A lone histidine stood out in the site studied here, set among the alanines of a helix that ran on into a short loop and a strand. The site belonged to an MDMPI C-terminal domain-containing protein from Thermomonosporaceae, and the binder was a nanobody of 119 residues. Every structure and effect on binding described here came from a predictive model's assessment of the interface, and none was measured.

Target sequence, possibly a single domain of the protein: MDDGRTPELRLAALAAHLSARRLDVGLDSRGLRVRKAQAKGHVEDTISCRVRPEDGGRLWYFTSGGEPIAPADRVTDAAVFVLGHLAGEGR

Starting nanobody: QVQLQESGGGLVQAGGSLRLSCAASGIISSNTVLAWYRQTPGKQRERIAIIIPDDPPEYVDSVKGRFTISRDDAKNTMYLQMNSLIPEDTAVYYCNLKAFSFYRTSEFWGRGTQVTVSS

This is the structural model for those sequences.
């Protein structure tokens, strides 16, 4: 049964998109861990999905620091944001 | 556990068409990423086509407009329609499935099917 509206299923969808873009991803009860290898070490973040009251209670993805990424029904936009986020954080 | 089996490969003349099939032994869910790869001897395996849930298919430039990836979830099968084949398409073709659930990510590969395009 497909329930693409739960936070768990939205994190799985984002994991699929990030994995397709060759990021290392892990899904568990802590959220969606994403890693990108760098010249020295790696950069990573843990993405969560929860209701955003400021946007009418829609589900959103968030960085570990609490920065809003995108509505969870905009999964491709979220993946692009995460790629840029990890690229910028690696400096 | 999912087992993947490719079929439909073979010898074809340049300009011809083939349709590859990849049958899965388990259920392909809505959160499954499906892809076709190919490999020639001495080179790394190359992803040439991919279906991500809720997105249009994506292709590498060398096959865009000629190859079409698709899925039939009722039959647990993915396909690669290959048109306007050229000798450079000669390779072993592999299907690939990545499944994402809340507690697990899994990846499965087929055994491969040979496609040979003669000039």
């Amino acid at each position: 049964m497909d329930d693409g509206r739960t936070p768990e299923l939205r994190l799985a969808a984002l994991a699929a998109h990030l994995s397709a873009r060759r990021l290392d991803v892990g899904l568990d009860s802590r959220g969606l861990r994403v890693r990108k290898a760098q010249a020295k070490g790696h950069v990573e973040d843990t993405i969560s999905c929860r209701v955003r009251p400021e946007d009418g209670g829609r589900l959103w993805y968030f960085t570990s620091g609490g920065e809003p990424i995108a509505p969870a029904d905009r999964v491709t936009d979220a993946a692009v944001f995460v790629l840029g986020h990890l690229a910028g954080e690696g400096r | 556990q999912v087992q993947l089996q490719e079929s439909g490969g073979g010898l074809v003349q340049a300009g011809g068409s083939l349709r590859l099939s990849c049958a899965a032994s388990g259920i392909i869910s809505s959160n499954t990423v499906l892809a076709w790869y190919r490999q020639t001897p001495g080179k790394q395996r190359e992803r040439i086509a991919i279906i991500i849930p809720d997105d249009p298919p994506e292709y590498v430039d060398s096959v865009k407009g000629r190859f079409t990836i698709s899925r039939d979830d009722a039959k647990n099968t993915m396909y690669l329609q290959m048109n306007s084949l050229i000798p450079e398409d000669t390779a072993v073709y592999y299907c690939n499935l990545k499944a994402f659930s809340f507690y697990r990510t899994s990846e499965f590969w087929g055994r491969g099917t040979q496609v040979t395009v003669s000039s």

Residues were numbered sequentially along each chain, without an antibody numbering scheme. In the starting model, the nanobody's CDR2 lay against that histidine, His17, and nearby Ala20. CDR1 touched the target's Ala16, while CDR3 reached along the helix from Ser19 to Glu8 and across to Asp28. Each variant was made from the running best, initially the starting design, and compared with it.

## Variant 1: Ile52Ser

Ile52Ser, in CDR2, ranked worse than the starting design. The isoleucine had rested against the target's His17 and Ala20, and with serine the model could no longer place the nanobody confidently. Serine is short and polar, so it probably could not cover the histidine ring and alanine methyl group as the larger hydrocarbon side chain had. Ile52 stayed.

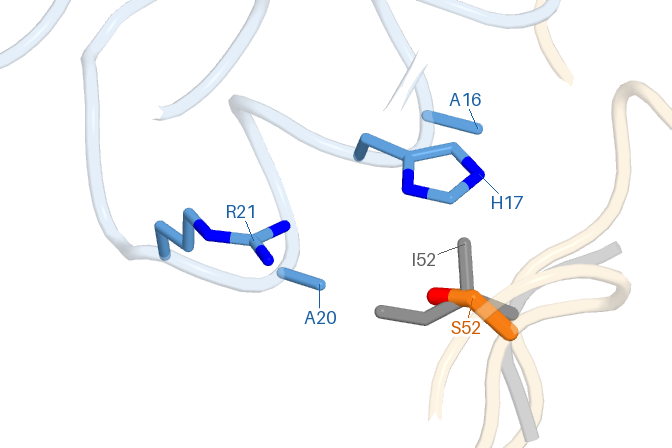
Ile52Ser near target Ala16, His17, Ala20 and Arg21, with the old side chain in gray, the new one in orange and the target's residues in blue. The close-ups each come from a single predicted structure, whose polar contacts are dashed; the text follows the consensus of the predictions, so the two can differ.

## Variant 2: Lys98Leu

Predicted binding was weaker with Lys98Leu, in CDR3. The lysine had formed a hydrogen bond to the target's Ser19, and its replacement left no reliable model of the complex. A leucine side chain cannot donate a hydrogen bond, which suggested that this position needed a polar tip to meet the serine hydroxyl. The lysine was kept.

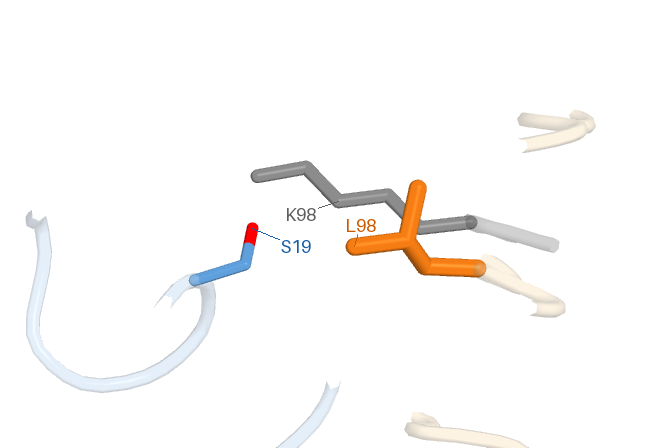
Lys98Leu shown with target Ser19.

## Variant 3: Ile50Leu

Ile50Leu, in CDR2, left computed binding about where it had been. Leucine lay against the target's Ala20 just as isoleucine had, and elsewhere the binder's Phe100 picked up a contact with Ala12. The two isomers differ only in branching, and either seemed able to cover the alanine's methyl group. The substitution was not carried forward.

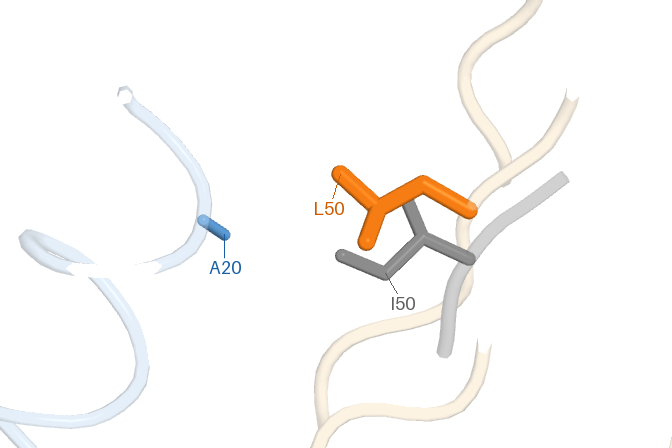
Ile50Leu beside target Ala20.

## Variant 4: Lys98Arg

The substitution Lys98Arg was predicted to be tolerated, with no real change in rank. Arginine preserved the hydrogen bond to the target's Ser19. Like lysine, it carries a positively charged donor on a long, flexible arm, and the contrast with leucine supported the idea that this chemistry mattered more than the exact shape. The starting design remained the running best.

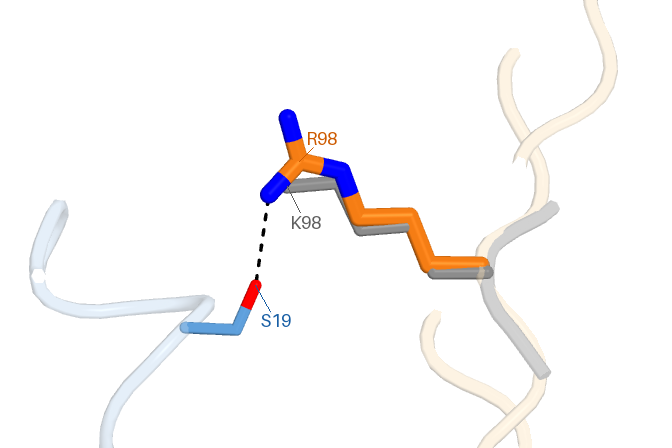
Lys98Arg together with target Ser19.

## Variant 5: Thr105Ile

With Thr105Ile, in CDR3, computed binding went up sharply. Threonine had made no consistent contact with the target, whereas isoleucine settled against Val25, Gly26 and Leu27 on the strand. The binder's Phe100 also gained contact with the target's Ala12.

Both threonine and isoleucine branch at the beta carbon, but isoleucine is longer and wholly nonpolar. It probably reached and buried a hydrophobic patch, left accessible by the glycine's lack of a side chain. The Ala12 contact was a less likely explanation, since it had also appeared with Ile50Leu to no benefit. This variant became the running best.

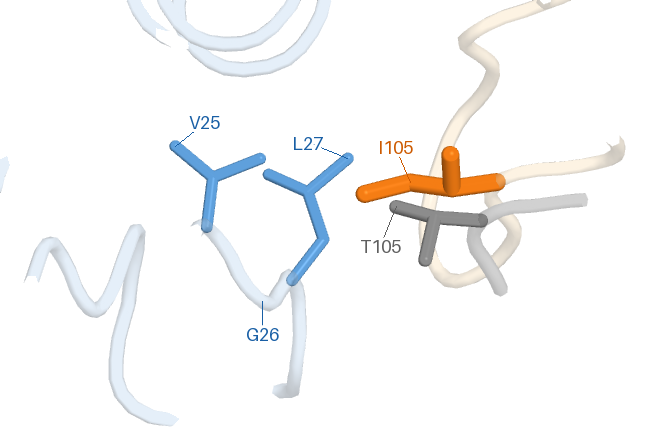
Thr105Ile alongside target Val25, Gly26 and Leu27.

## Variant 6: Asn31Asp

Asn31Asp, in CDR1, was predicted to bind worse. In the running best, asparagine sat against the target's Ala13; aspartate lost that contact and only grazed Arg5. The side chains are nearly the same size, so the likely difficulty was a negative charge beside a nonpolar part of the helix, without a firm salt bridge to compensate. Asn31 was retained.

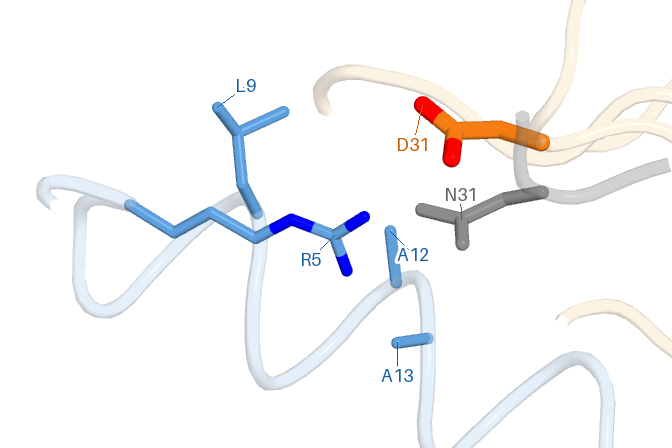
Asn31Asp with target Arg5, Leu9, Ala12 and Ala13.

## Variant 7: Lys98Phe

Lys98Phe ranked far worse than the running best. Phenylalanine could not reproduce the lysine's hydrogen bond to the target's Ser19, and the modelled binding arrangement became uncertain. Both nonpolar replacements at this position had now fared poorly, while the one that kept a donor had held level. The rigid ring may also have been hard to accommodate, though no trustworthy structure was available to show it. Lys98 again stayed.

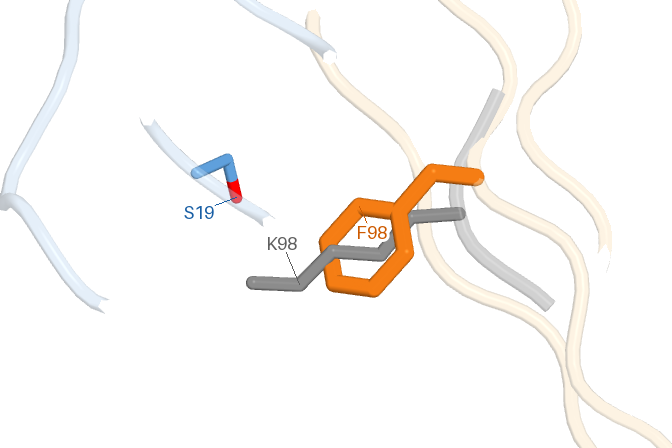
Lys98Phe and target Ser19.

## Variant 8: Val33Thr

Predicted binding was stronger with Val33Thr, in CDR1. Threonine has nearly the shape of valine, with a hydroxyl in place of a methyl group, and it kept the same contact with the target's Ala16. The differences appeared in CDR2, where Asp55 came to rest against the target's His17 and Glu58 regained a salt bridge to Arg21 that had been present at the start.

A small shift in how the nanobody sat on the helix may have been responsible, but the contacts at position 33 did not themselves explain the gain. Thr33 joined Ile105 in the running best.

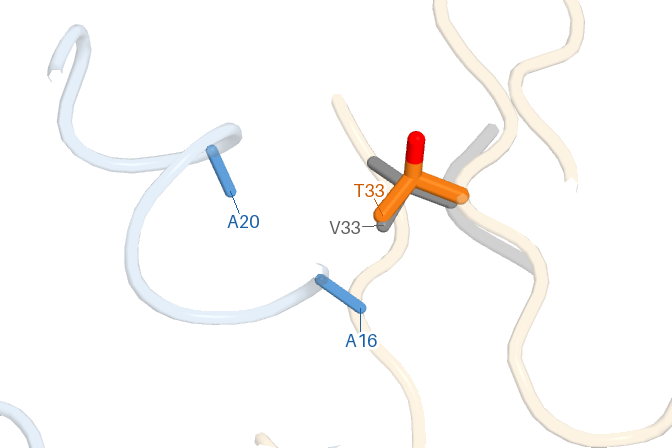
Val33Thr near target Ala16 and Ala20.

## Variant 9: Arg104Asn

Arg104Asn, in CDR3, ranked about the same. Arginine had only brushed the target's Leu27, and asparagine did likewise. Since both length and positive charge could be removed with so little consequence, this side chain probably contributed little to the interface. The running best was unchanged.

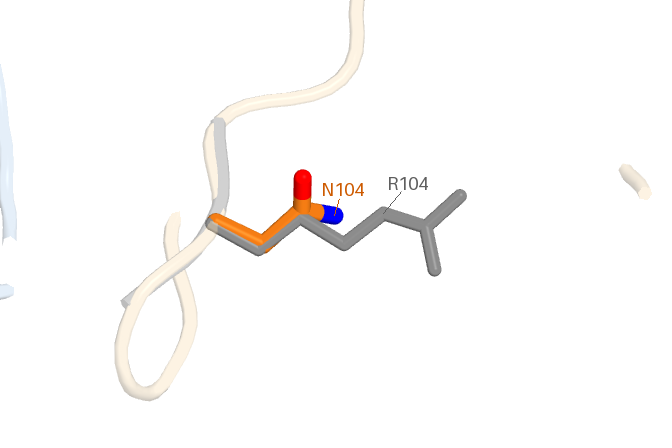
Arg104Asn, with no target residue close enough to be drawn.

## Variant 10: Tyr103Gly

Computed binding held roughly steady with Tyr103Gly, also in CDR3. The tyrosine had lain against the target's Asp28 and Ser29, while glycine made only a glancing contact with Leu27. Meanwhile the binder's Phe102 moved into contact with Asp28.

That neighbor may have made up for the missing ring, or packing against these polar residues may have been worth little to begin with. A contact visible in a model need not be an important one. Tyr103 was left in place.

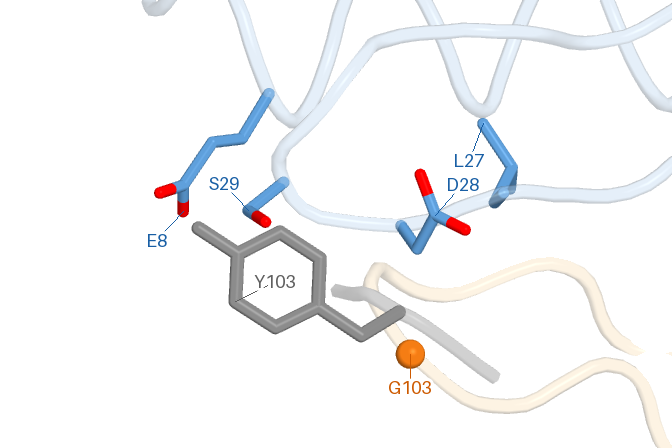
Tyr103Gly with target Glu8, Leu27, Asp28 and Ser29.

## Variant 11: Phe102Tyr

Phe102Tyr, in CDR3, made no appreciable difference to predicted binding. In the running best, the phenylalanine rested on the target's Glu8 and Leu9, near the start of the helix, and tyrosine did the same. Its added hydroxyl found no hydrogen-bonding partner on the target, so the two rings appeared to do equivalent work. The substitution was not adopted.

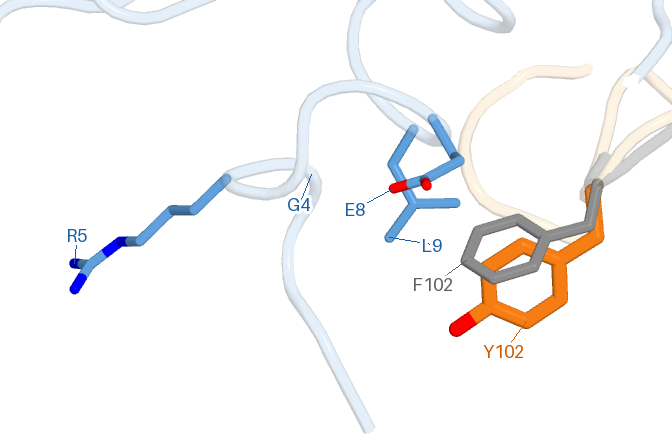
Phe102Tyr near target Gly4, Arg5, Glu8 and Leu9.

## Variant 12: Asn31Phe

Computed binding went down with Asn31Phe. In the current running best, asparagine donated a hydrogen bond to the backbone of the target's Leu9 and lay against Ala12 and Ala13. Phenylalanine touched all of these residues but could not form the hydrogen bond. The extra nonpolar surface apparently did not repay that loss in this setting, and Asn31 was kept.

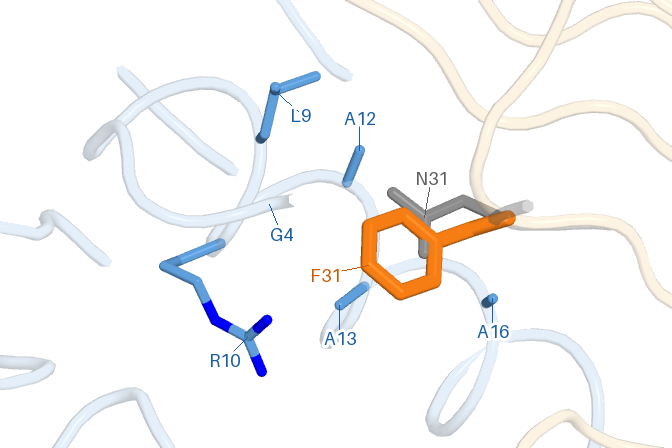
Asn31Phe among target Gly4, Leu9, Arg10, Ala12, Ala13 and Ala16.

## Variant 13: Ile105Trp

Ile105Trp was predicted to be severely damaging. Isoleucine had fitted against the target's Val25, Gly26 and Leu27, but with tryptophan no dependable docking emerged. Hydrophobicity alone was evidently not enough. Taken with the threonine result, this suggested a space suited to a medium aliphatic side chain and too tight for a broad double ring. Ile105 remained.

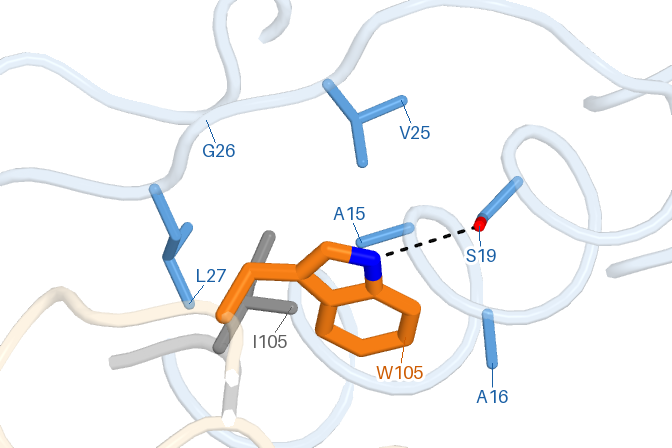
Ile105Trp with target Ala15, Ala16, Ser19, Val25, Gly26 and Leu27.

## Variant 14: Tyr103Leu

Tyr103Leu ranked level with the running best. Leucine kept the tyrosine's contact with the target's Asp28 but lost the one with Ser29. An aromatic ring, an aliphatic chain and no side chain at all had now performed alike here, strengthening the inference that the position was permissive. The tyrosine was retained.

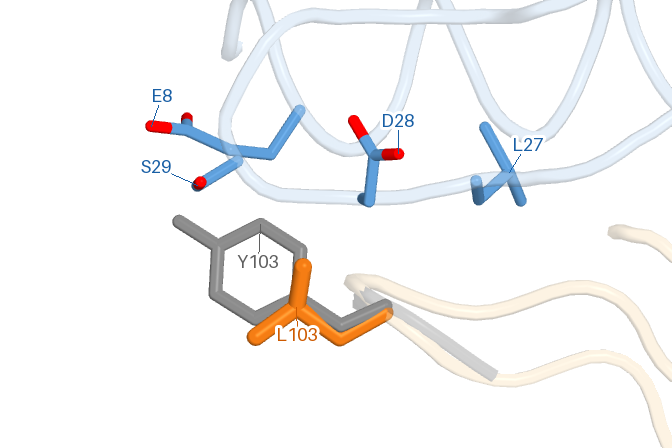
Tyr103Leu beside target Glu8, Leu27, Asp28 and Ser29.

## Variant 15: Phe102Val

Phe102Val was predicted to be advantageous. Although much smaller, valine maintained the contacts with the target's Glu8 and Leu9, and the binder's Tyr103 now reached Glu8 as well. A compact side chain may have let the loop settle more comfortably against the helix than either phenylalanine or tyrosine allowed. Given how permissive position 103 had been, its new contact was at best a partial explanation. Val102 was carried forward in the new running best.

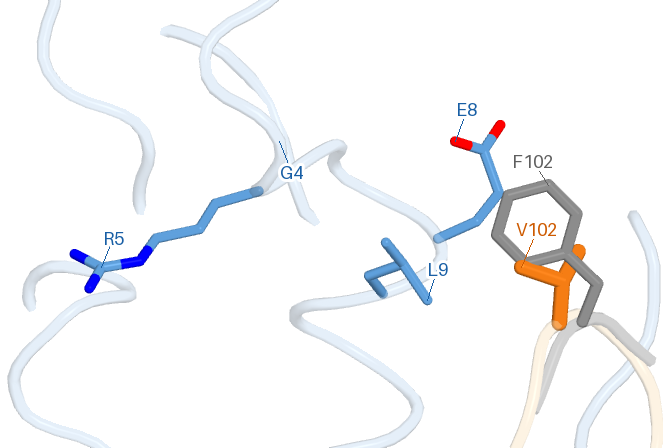
Phe102Val near target Gly4, Arg5, Glu8 and Leu9.

## Variant 16: Asn31Phe

Asn31Phe, now made in the design containing Val102, was predicted to bind about as well as the running best. Here asparagine only rested against the target's Ala13, with no hydrogen bond to Leu9. Phenylalanine kept the Ala13 contact and extended to Gly4 and Leu9.

The same substitution had ranked worse earlier, plausibly because there had then been a hydrogen bond to lose. Even without that cost, the broader contact brought no predicted gain, and Asn31 stayed.

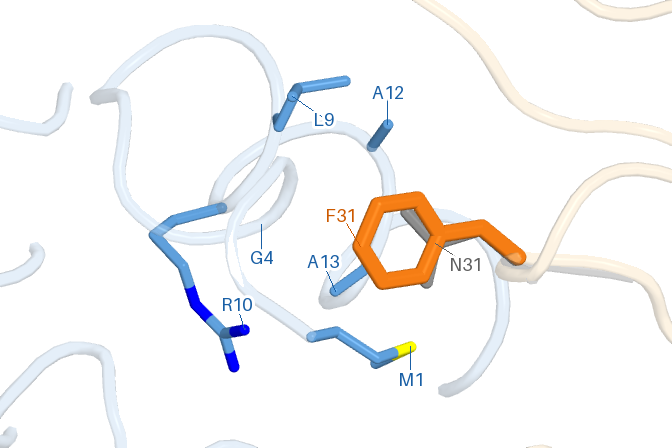
Asn31Phe among target Met1, Gly4, Leu9, Arg10, Ala12 and Ala13.

## The resulting design

The best design overall was variant 15, carrying Val33Thr + Phe102Val + Thr105Ile. It ranked far better than the starting nanobody, and its interface was predicted with confidence.

Final sequence: QVQLQESGGGLVQAGGSLRLSCAASGIISSNTTLAWYRQTPGKQRERIAIIIPDDPPEYVDSVKGRFTISRDDAKNTMYLQMNSLIPEDTAVYYCNLKAFSVYRISEFWGRGTQVTVSS

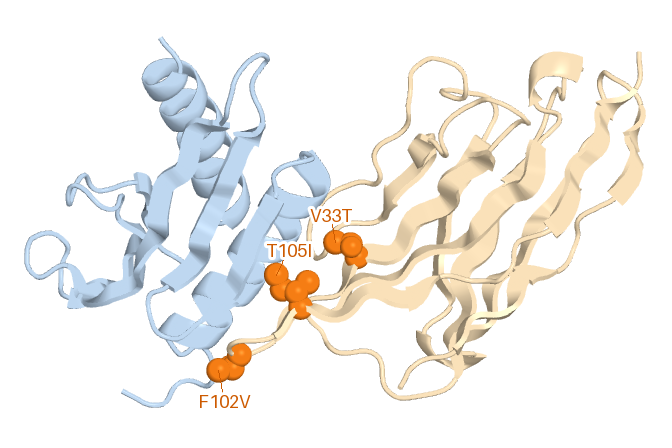
The whole final complex, with the target in pale blue, the binder in pale orange and the side chains that differ from the start as orange spheres.

## What the target asked of a binder

The predictions favored a binder that covered the alanine-rich helix and reached across to the strand. The largest gain came from a medium, branched hydrophobe, Ile105, against the target's Val25, Gly26 and Leu27. Along the helix, they favored a long, positively charged donor at binder position 98 for Ser19, isoleucine at 52 for His17 and Ala20, and isoleucine or leucine at 50 for Ala20. Compact side chains suited the remaining helix contacts tested: threonine at 33 over Ala16, valine at 102 over Glu8 and Leu9, and asparagine at 31 beside Ala13.

Other binder residues contributed contacts but were never varied, so their importance remained unknown. Phe100 covered the target's Ala12, Ala15, Ala16 and Ser19. Asp55 formed hydrogen bonds with His17 and Thr76, as did the backbone of Pro53 with His17. Framework Arg47 bonded to the backbone of Ala20, despite lying near the like-charged Arg22.

Binder positions 103 and 104 accepted every replacement tried. The choices to avoid, according to the predictions, were nonpolar residues at 98, tryptophan at 105, a small polar residue such as serine at 52, and aspartate at 31, where phenylalanine was neutral at best.